# A nanobody against a DUF218 domain-containing protein

The target is a DUF218 domain-containing protein from the Parcubacteria group, possibly a single domain of it.

Target sequence: MTLAERIARIYAGKWSTASEKFPLPYHTLEGHNVSVMLDVIMKVTHGATRNRLANGSVATMKCVANLQESYPNAKLFFSTYSRNPEGANEKNWVEKMLPSATHVGSIPTTSAEAKALRAFYDEIDWYPWTMLIVTDEFNSRRTRDIYRLYFPETNIFILAIPIAKTHDPESPILNFRNMNRAILWETLIPLIPFWVLTHSGDLGKRILEWLSYRVAQASAS

Starting nanobody sequence: QVQLQESGGGLVQAGGSLRLSCKASGIISSIAHTTWYRQAPGKERELVALIRSSGSTRTVDSVKGRFTISRDNVQNTVYLEMNNLKPEDTAVYYCNANVRIYSDEYWGQGTQVTVSS

Co-folded model of the target and the binder:
């Protein structure tokens, strides 16, 4: 494991647990394992190639499928990546494996994902008490922070798949093609916007969206 | 930022009642919701009840009808009223606060509840 990977796990790992014992998700910030009731399970996209789901999307999909056995009454949501290559059919491929899941949108960033899910809750005038976000170790801190900003009334829990399961040389997302890039991005996010996000409300959301769009643009190139 | 202090735990016989208190201090206007958890020896910490700043509440099915969560806005205290206590309710009870615009949560130190048969 490279030094950069070790540093990223220090930043990411304190609140999220990659567990081989599906379907029991853990966790809050302080390393405590928590058994919870779940209203919602949200699968974060890791994109697709022209002919298959990217490795991270497969891993998160399998994780959610196993969780569904333990939480049969939880509502399932998933996102798709707006910058998949032409010919990709990510939505249909996920729906075949998770037929009860609701698609929240084709999105370029985690902020856009959270915003789309919030808009769905606003439309139906229903809000979960608890929500488990299934993502990966590299994105886990940023994802939790973003979702807490958009869903302050909801208990947010993270289940993170191991970073080894997200590597995909054909990924449409550059950070999953190049693990050193992913680690650099996740170490910078906590340092630069943290104070602003915690003191700014709507300004914090806008700054986070701007940073997320910049990363999505760079990843698409 | 926010400090939480639990109280009201103790030893009680099965069928008895206790009321736990979670007093909040610091920047309490930022709290979006408060949650009670419990942890029995050798087990994972489990969620028990939630209250939002709006006053809306929810309890888990295993304690529904026996436990009630409420809030006193004057004293800045969240209560967990526990009735018809059973030995399986024996645990350390923790309160937890999540703030509106931060990614932070805060925990109390816990209060022991012991239910004898």
């Amino acid at each position: 494991m490279t030094l950069a990977e070790r540093i990223a796990r220090i930043y990411a790992g304190k609140w999220s647990t990659a567990s081989e014992k599906f379907p029991l998700p853990y966790h809050t910030l302080e390393g405590h394992n928590v058994s919870v009731m779940l209203d919602v399970i949200m699968k974060v996209t890791h994109g697709a190639t022209r002919n298959r789901l990217a490795n991270g999307s497969v891993a998160t999909m399998k994780c959610v499928a196993n969780l569904q056995e333990s939480y049969p009454n939880a509502k399932l949501f998933f996102s798709t990546y707006s910058r998949n290559p032409e010919g990709a059919n990510e939505k249909n491929w996920v729906e075949k494996m998770l037929p009860s899941a609701t698609h929240v949108g084709s999105i370029p960033t985690t902020s856009a994902e959270a915003k789309a899910l919030r808009a769905f809750y606003d439309e139906i005038d229903w809000y979960p008490w608890t929500m488990l976000i299934v993502t990966d170790e590299f994105n886990s801190r940023r994802t939790r922070d973003i979702y807490r900003l958009y869903f302050p009334e909801t208990n947010i829990f993270i289940l993170a798949i191991p970073i080894a399961k997200t590597h995909d040389p054909e990924s449409p997302i550059l950070n999953f093609r190049n693990m050193n890039r992913a680690i650099l991005w996740e170490t910078l996010i906590p340092l630069i916007p943290f104070w602003v996000l915690t003191h700014s409300g709507d300004l914090g959301k806008r700054i986070l969206e701007w940073l997320s769009y910049r990363v999505a643009q760079a990843s698409a190139s | 930022q926010v400090q939480l202090q639990e109280s009201g735990g103790g030893l009680v016989q099965a069928g008895g009642s206790l009321r736990l208190s979670c007093k909040a201090s610091g920047i309490i206007s930022s709290i979006a919701h408060t949650t009670w958890y419990r942890q029995a020896p050798g087990k994972e910490r489990e969620l028990v009840a939630l209250i939002r700043s709006s006053g809306s509440t929810r309890t888990v099915d295993s304690v529904k009808g026996r436990f009630t969560i409420s809030r006193d806005n004057v004293q800045n205290t969240v209560y967990l009223e526990m009735n018809n206590l059973k030995p399986e309710d024996t645990a350390v009870y923790y309160c937890n606060a999540n703030v509106r615009i931060y990614s932070d949560e805060y925990w109390g130190q816990g209060t022991q509840v012991t239910v004898s048969s």

The binder is a 117-residue nanobody, numbered sequentially along its chain. All structures and changes in binding described here are computed predictions, not measurements.

In the starting design, CDR1 lies against the target's Pro152 to Asn155, where a loop runs into a strand. CDR2 gathers around the target's Trp129, with binder Arg52 hydrogen-bonding to nearby backbone and binder Arg58 forming a salt bridge to Asp39. CDR3 reaches the target's helical residues Asp145, Arg148 and Thr198, while the framework meets its His32 to Met37 stretch. Each variant is made from the running best and compared with it.

## The Asp39 contact and the Pro152 loop

Arg58Phe, in CDR2, is predicted to weaken binding greatly. The arginine lies against the target's Met37 and Trp129 and pairs with Asp39, whereas the variant cannot be placed reliably. Phenylalanine could supply nonpolar surface but no charge, which suggests that the salt bridge matters.

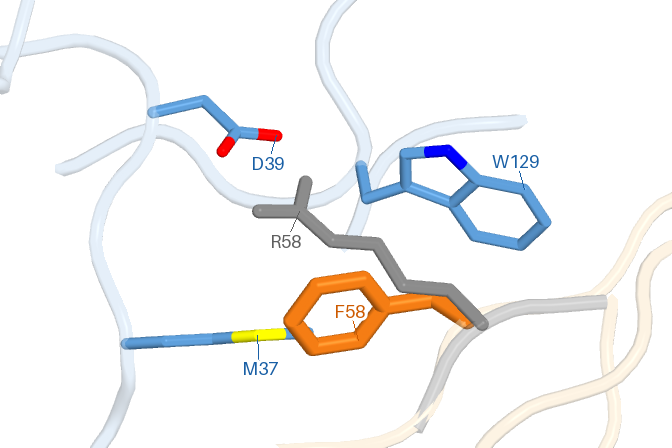
Arg58Phe overlaid on the earlier pose near target Met37, Asp39 and Trp129, with the old side chain gray, the new one orange and target residues blue. Only one of the repeated predictions is pictured each time, with dashes for its possible hydrogen bonds; the text goes by what most predictions agree on, which may be fewer bonds.

Ile51Val + Asn98His leaves predicted binding essentially unchanged. CDR2 position 51 has no persistent target contact with either residue. In CDR3, Asn98 grazes the target's Arg148 and Asn155, and histidine grazes only Arg148. Binder His33 loses its contact with Thr154, and Ser103 its hydrogen bond to Asp145, at no evident net cost.

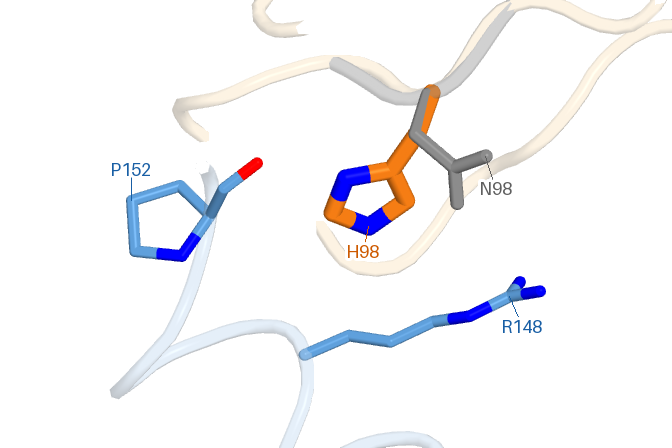
Asn98His near target Arg148 and Pro152, with the old binder overlaid on the new pose.

His33Tyr, in CDR1, ranks lower. The histidine rests along the target's Glu153 to Asn155, hydrogen-bonding to Asn155 and the backbone of Pro152 and Thr154. The variant has no dependable pose, but a larger ring lacking histidine's nitrogens plausibly fails to reproduce that polar fit.

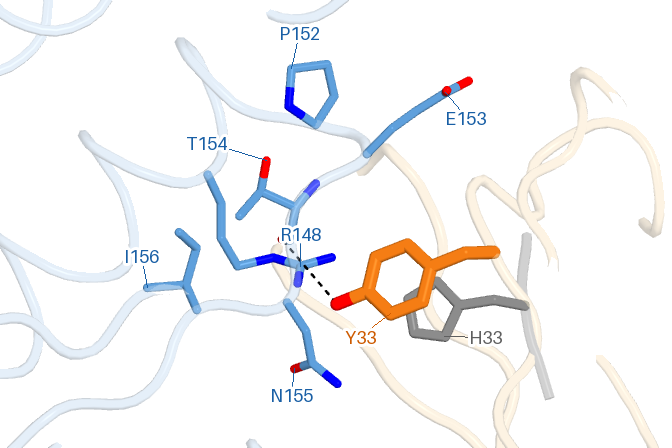
His33Tyr beside target Arg148 and Pro152 to Ile156.

## CDR3 near His199

With Arg100Trp + Ile101Ser, predicted binding stays about level. Trp100 rests on the target's Pro152, which the arginine only brushes. Ser101 settles against His199, replacing the isoleucine's faint contacts with Leu149 and the region from Leu197 to Gly201. The pose shifts, and the backbone of binder Ser103 loses its hydrogen bond to Arg148. Gains and losses may cancel, but the two replacements cannot be judged separately.

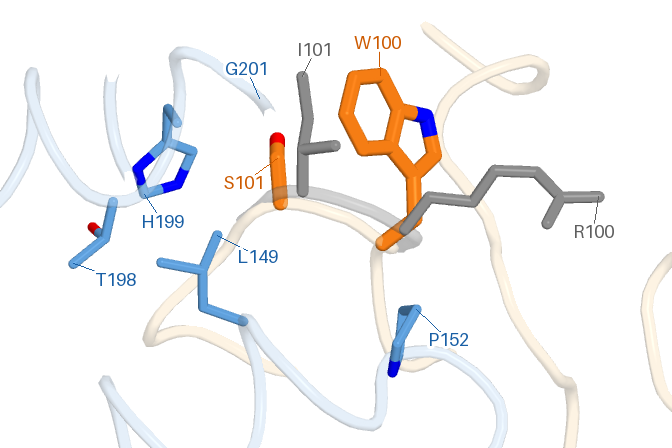
Arg100Trp + Ile101Ser with target Leu149, Pro152, Thr198, His199 and Gly201.

Tyr102Ser is predicted to strengthen binding and becomes the running best. The tyrosine leans on the target's Thr198, whereas the serine sits against His199. Binder Asp104 now touches and hydrogen-bonds to His199, and Glu105 gains close contact with Arg148. Removing the bulky ring seems to let the neighboring CDR3 residues fit the helices better.

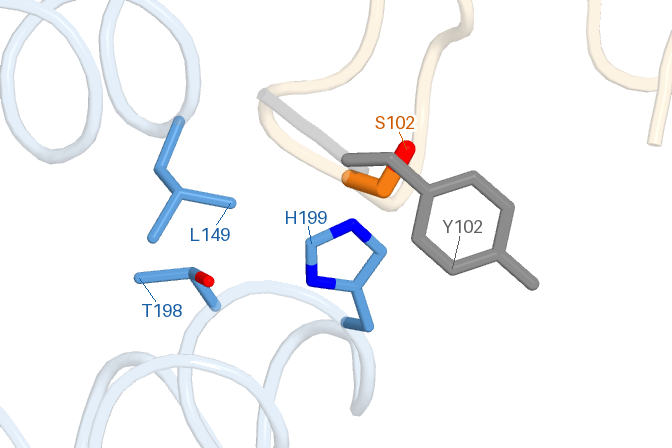
Tyr102Ser near target Leu149, Thr198 and His199.

## Across the three CDRs

Ala32Gly + Arg58Gly ranks far lower, and no reliable pose emerges. The pair removes both the CDR1 methyl group that meets the target's Pro152 and the side chain that reaches Met37, Trp129 and Asp39. The earlier result at position 58 makes the lost arginine a likely cause, though Gly32 may contribute.

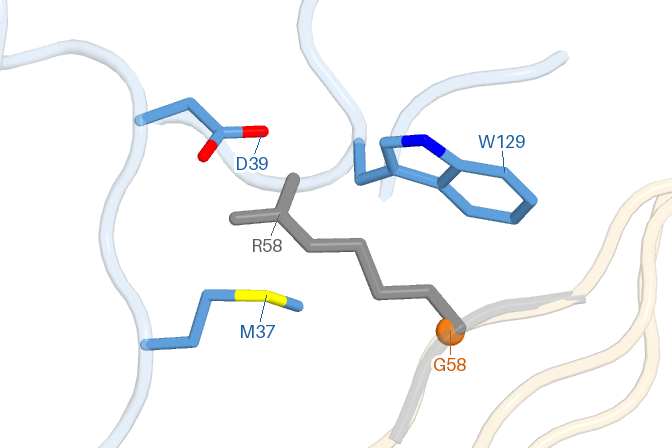
Arg58Gly overlaid on the earlier pose beside target Met37, Asp39 and Trp129.

Asn98Ala makes little difference to predicted binding. Both side chains merely skim the target's Arg148, and the backbone hydrogen bond from binder Ser103 moves from Arg148 to Arg144. The asparagine's amide appears dispensable at this stage.

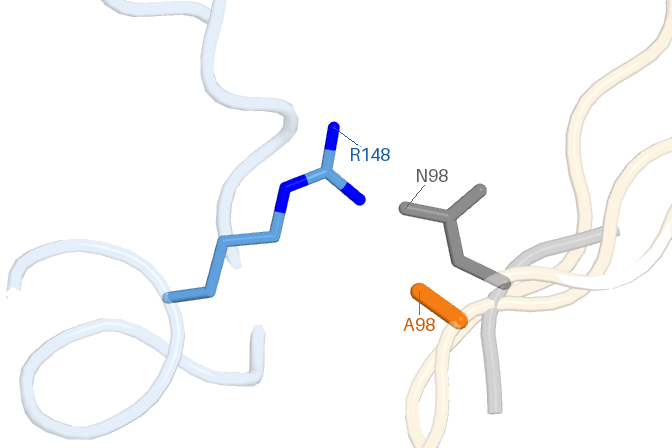
Asn98Ala beside target Arg148.

Arg52Tyr + Thr57Ile, both in CDR2, is predicted to impair binding severely, and the complex cannot be modelled with confidence. Arg52 lies against the target's Trp129 and Glu153 and hydrogen-bonds to the backbone of Pro128 and Glu153, while Thr57 hardly reaches Trp129. Tyrosine cannot mimic arginine's spread of hydrogen-bond donors, a plausible cause, but the isoleucine may share responsibility.

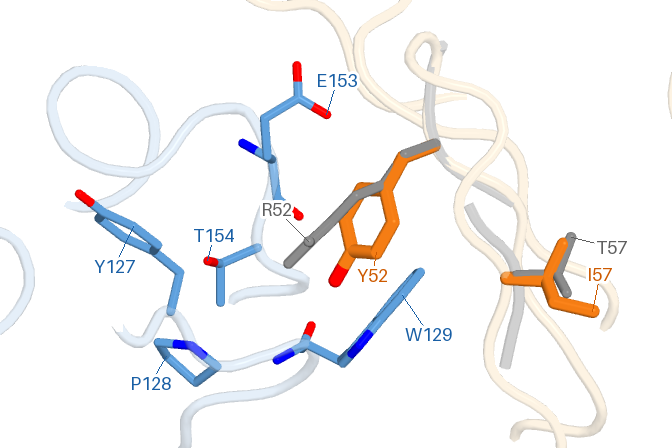
Arg52Tyr + Thr57Ile overlaid on the earlier pose near target Tyr127 to Trp129, Glu153 and Thr154.

His33Arg + Thr57Ser improves predicted binding, and both replacements are carried forward. Arg33 keeps the histidine's contacts with the target's Glu153 and Asn155 and its hydrogen bond to the Thr154 backbone. It rests less on Thr154 but adds a hydrogen bond to Asn155, which His33 no longer makes in the running best. Ser57, like threonine, only brushes Trp129.

Elsewhere, binder Thr35 closes onto Asn155 and Asn98 hydrogen-bonds to the Pro152 backbone, while Glu105 loses a salt bridge to Arg144. A flexible hydrogen-bond donor seems suited to this polar edge, but the gain belongs to the pair.

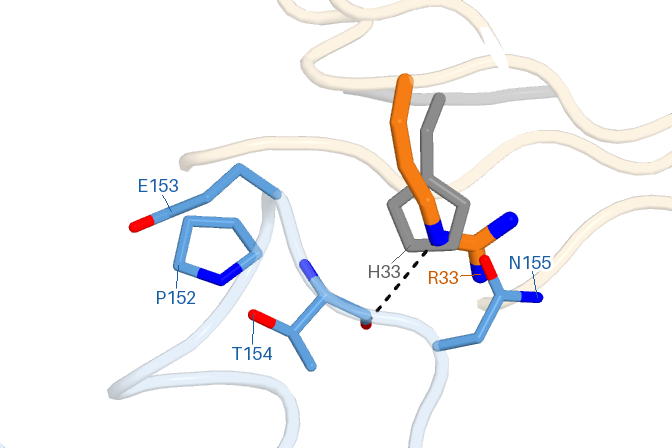
His33Arg alongside target Pro152 to Asn155.

## CDR2 around Trp129

Predicted binding is greatly reduced by Arg58Glu, which yields no trustworthy pose. The replacement puts a negative charge where arginine pairs with the target's Asp39 and lies on Met37 and Trp129. Repulsion may add to the loss, although the phenylalanine result suggests that giving up the arginine is damaging enough.

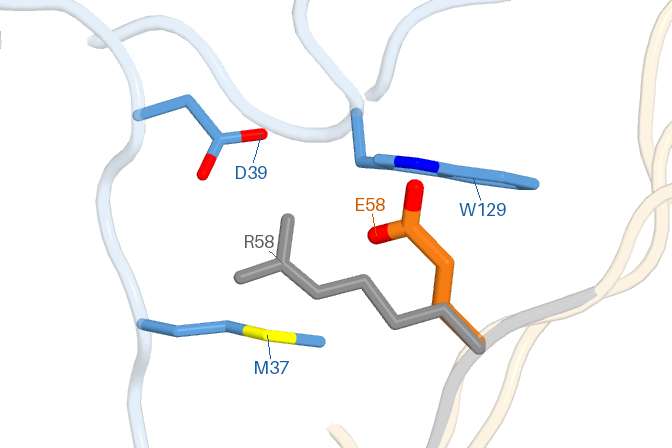
Arg58Glu overlaid on the earlier pose near target Met37, Asp39 and Trp129.

Arg52Lys ranks lower. Lysine keeps the positive charge and still lies against the target's Trp129 and Glu153, but the hydrogen bonds to the Pro128 and Glu153 backbone disappear. Charge alone therefore seems insufficient: arginine's broad guanidinium group can bridge carbonyls that a single amino group does not.

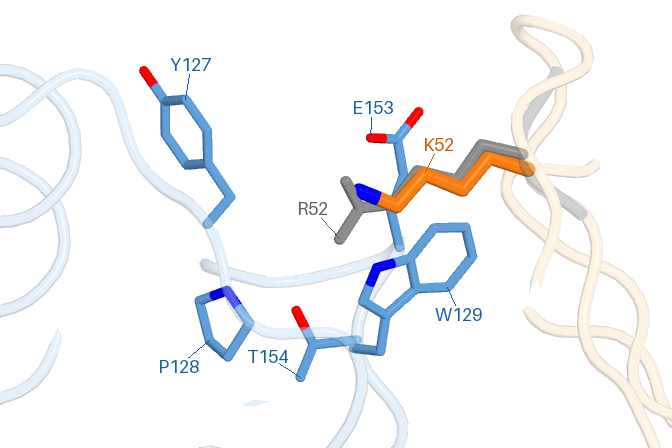
Arg52Lys with target Tyr127 to Trp129, Glu153 and Thr154.

Ser57Val is predicted to weaken binding. Either residue makes only glancing contact with the target's Trp129, so the contacts do not explain the drop.

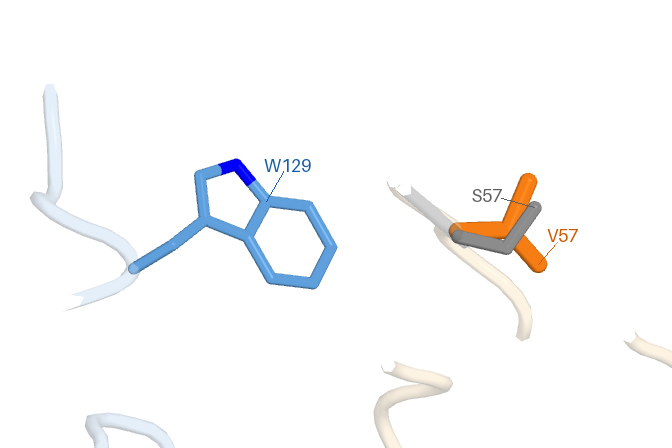
Ser57Val near target Trp129.

Ser57Thr, which restores the starting residue, also reduces predicted binding. The faint contact with the target's Trp129 persists, but binder Arg33 loses its hydrogen bond to the Thr154 backbone and Thr35 its close fit against Asn155. This variant isolates a benefit of serine when Arg33 is present. Threonine and valine both branch next to the backbone, so such branching may disturb how the nanobody sits.

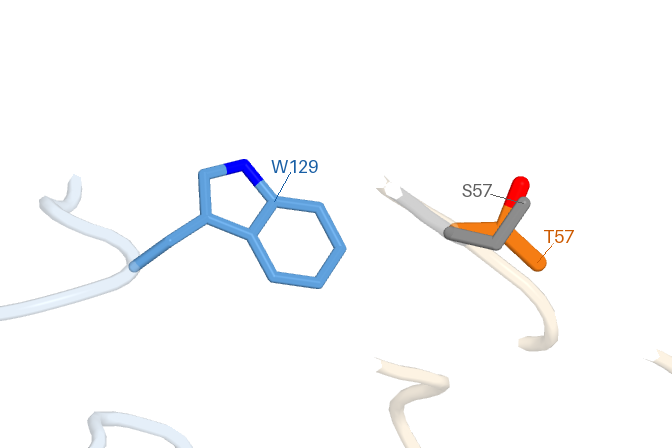
Ser57Thr near target Trp129.

Thr59Asn ranks about the same. The threonine's marginal contact with the target's Met37 disappears, as do the contacts of binder Tyr37 with Phe157 and Val60 with Met37. These peripheral interactions apparently contribute little.

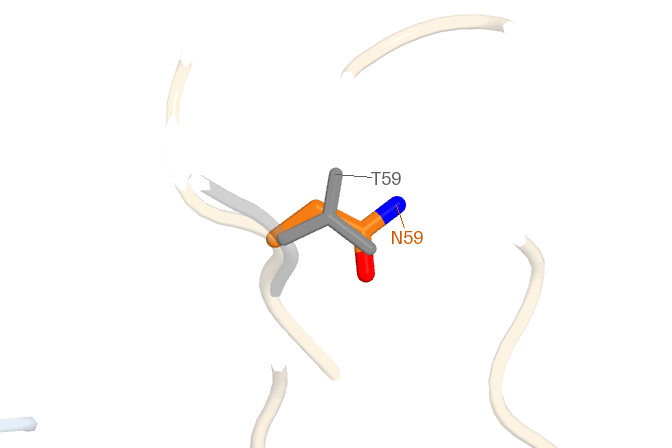
Thr59Asn, with no target residue close enough to be drawn.

## The helical surface and the Trp129 rim

Glu105Val, in CDR3, is predicted to impair binding. Valine still touches the target's Arg148 but cannot form the glutamate's salt bridge, and a new contact between binder Arg33 and Thr154 does not compensate. The charge pairing appears to be the valuable part.

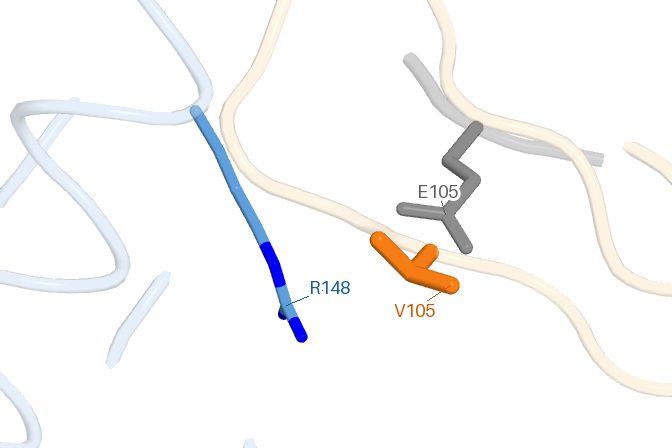
Glu105Val beside target Arg148.

Ser56Tyr ranks much lower, leaving the nanobody without a reliable placement. The small CDR2 serine sits directly against the target's Trp129. A tyrosine ring probably has no room there and may crowd the surface that binder Arg52 and Arg58 also use.

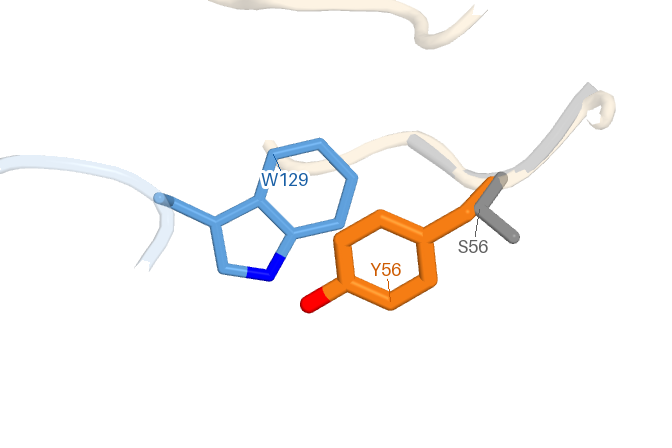
Ser56Tyr overlaid on the earlier pose beside target Trp129.

Ile101Gly is predicted to improve binding and becomes the running best. The isoleucine only skims the target's Thr198 to Gly201, whereas glycine forms backbone-to-backbone hydrogen bonds with Ser200 and Gly201. Binder Ser102 gains a hydrogen bond to His199, and Val60 a contact with Val36. Glycine's small size and conformational freedom probably let the main chain approach this helix end. Serine here, tested only alongside Trp100, brought no net gain.

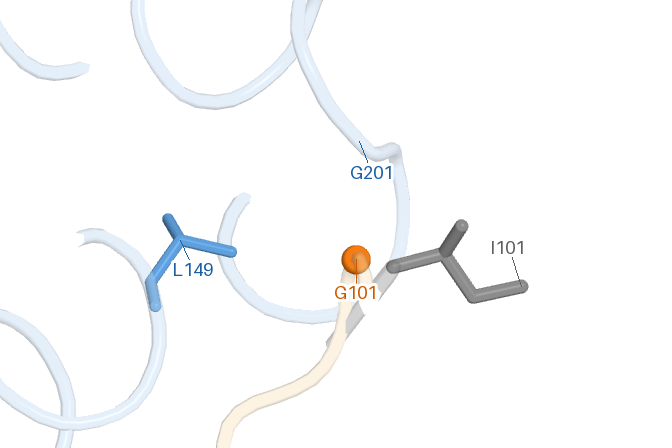
Ile101Gly near target Leu149 and Gly201.

## The resulting complex

The best design overall carries His33Arg + Thr57Ser + Ile101Gly + Tyr102Ser. It ranks far higher than the start, and its interface is predicted with confidence.

Final nanobody sequence: QVQLQESGGGLVQAGGSLRLSCKASGIISSIARTTWYRQAPGKERELVALIRSSGSSRTVDSVKGRFTISRDNVQNTVYLEMNNLKPEDTAVYYCNANVRGSSDEYWGQGTQVTVSS

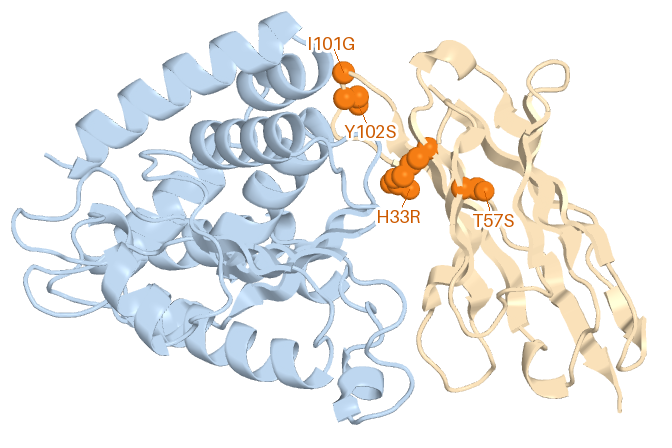
The whole final complex, with the target pale blue, the binder pale orange and the side chains that differ from the start as orange spheres.

## What this target wants from a binder

Around the target's Trp129, the predictions favor arginine at binder position 58, pairing with Asp39, and at position 52, bonding to the Pro128 and Glu153 backbone. Every variant that replaces either ranks lower, even the conservative lysine at 52. Serine is preferred at 56 and 57. Avoid an aromatic ring at 56 and branched residues at 57.

Along the target's Pro152 to Asn155, the predictions favor hydrogen bonding. Histidine is preferred to tyrosine at binder position 33, and arginine does well there together with Ser57, though its separate benefit is not established. Binder Thr35 and Tyr37 also bond to Asn155 in the final model. Positions 51, 59 and 98 appear tolerant of the replacements tried.

At the helices, the predictions favor small CDR3 residues over the original bulky ones. Glycine at 101 bonds to the backbone of the target's Ser200 and Gly201, while serine at 102 joins binder Asp104 in engaging His199. Glutamate at 105 supplies a negative partner for Arg148, and exchanging it for valine is predicted to cost binding.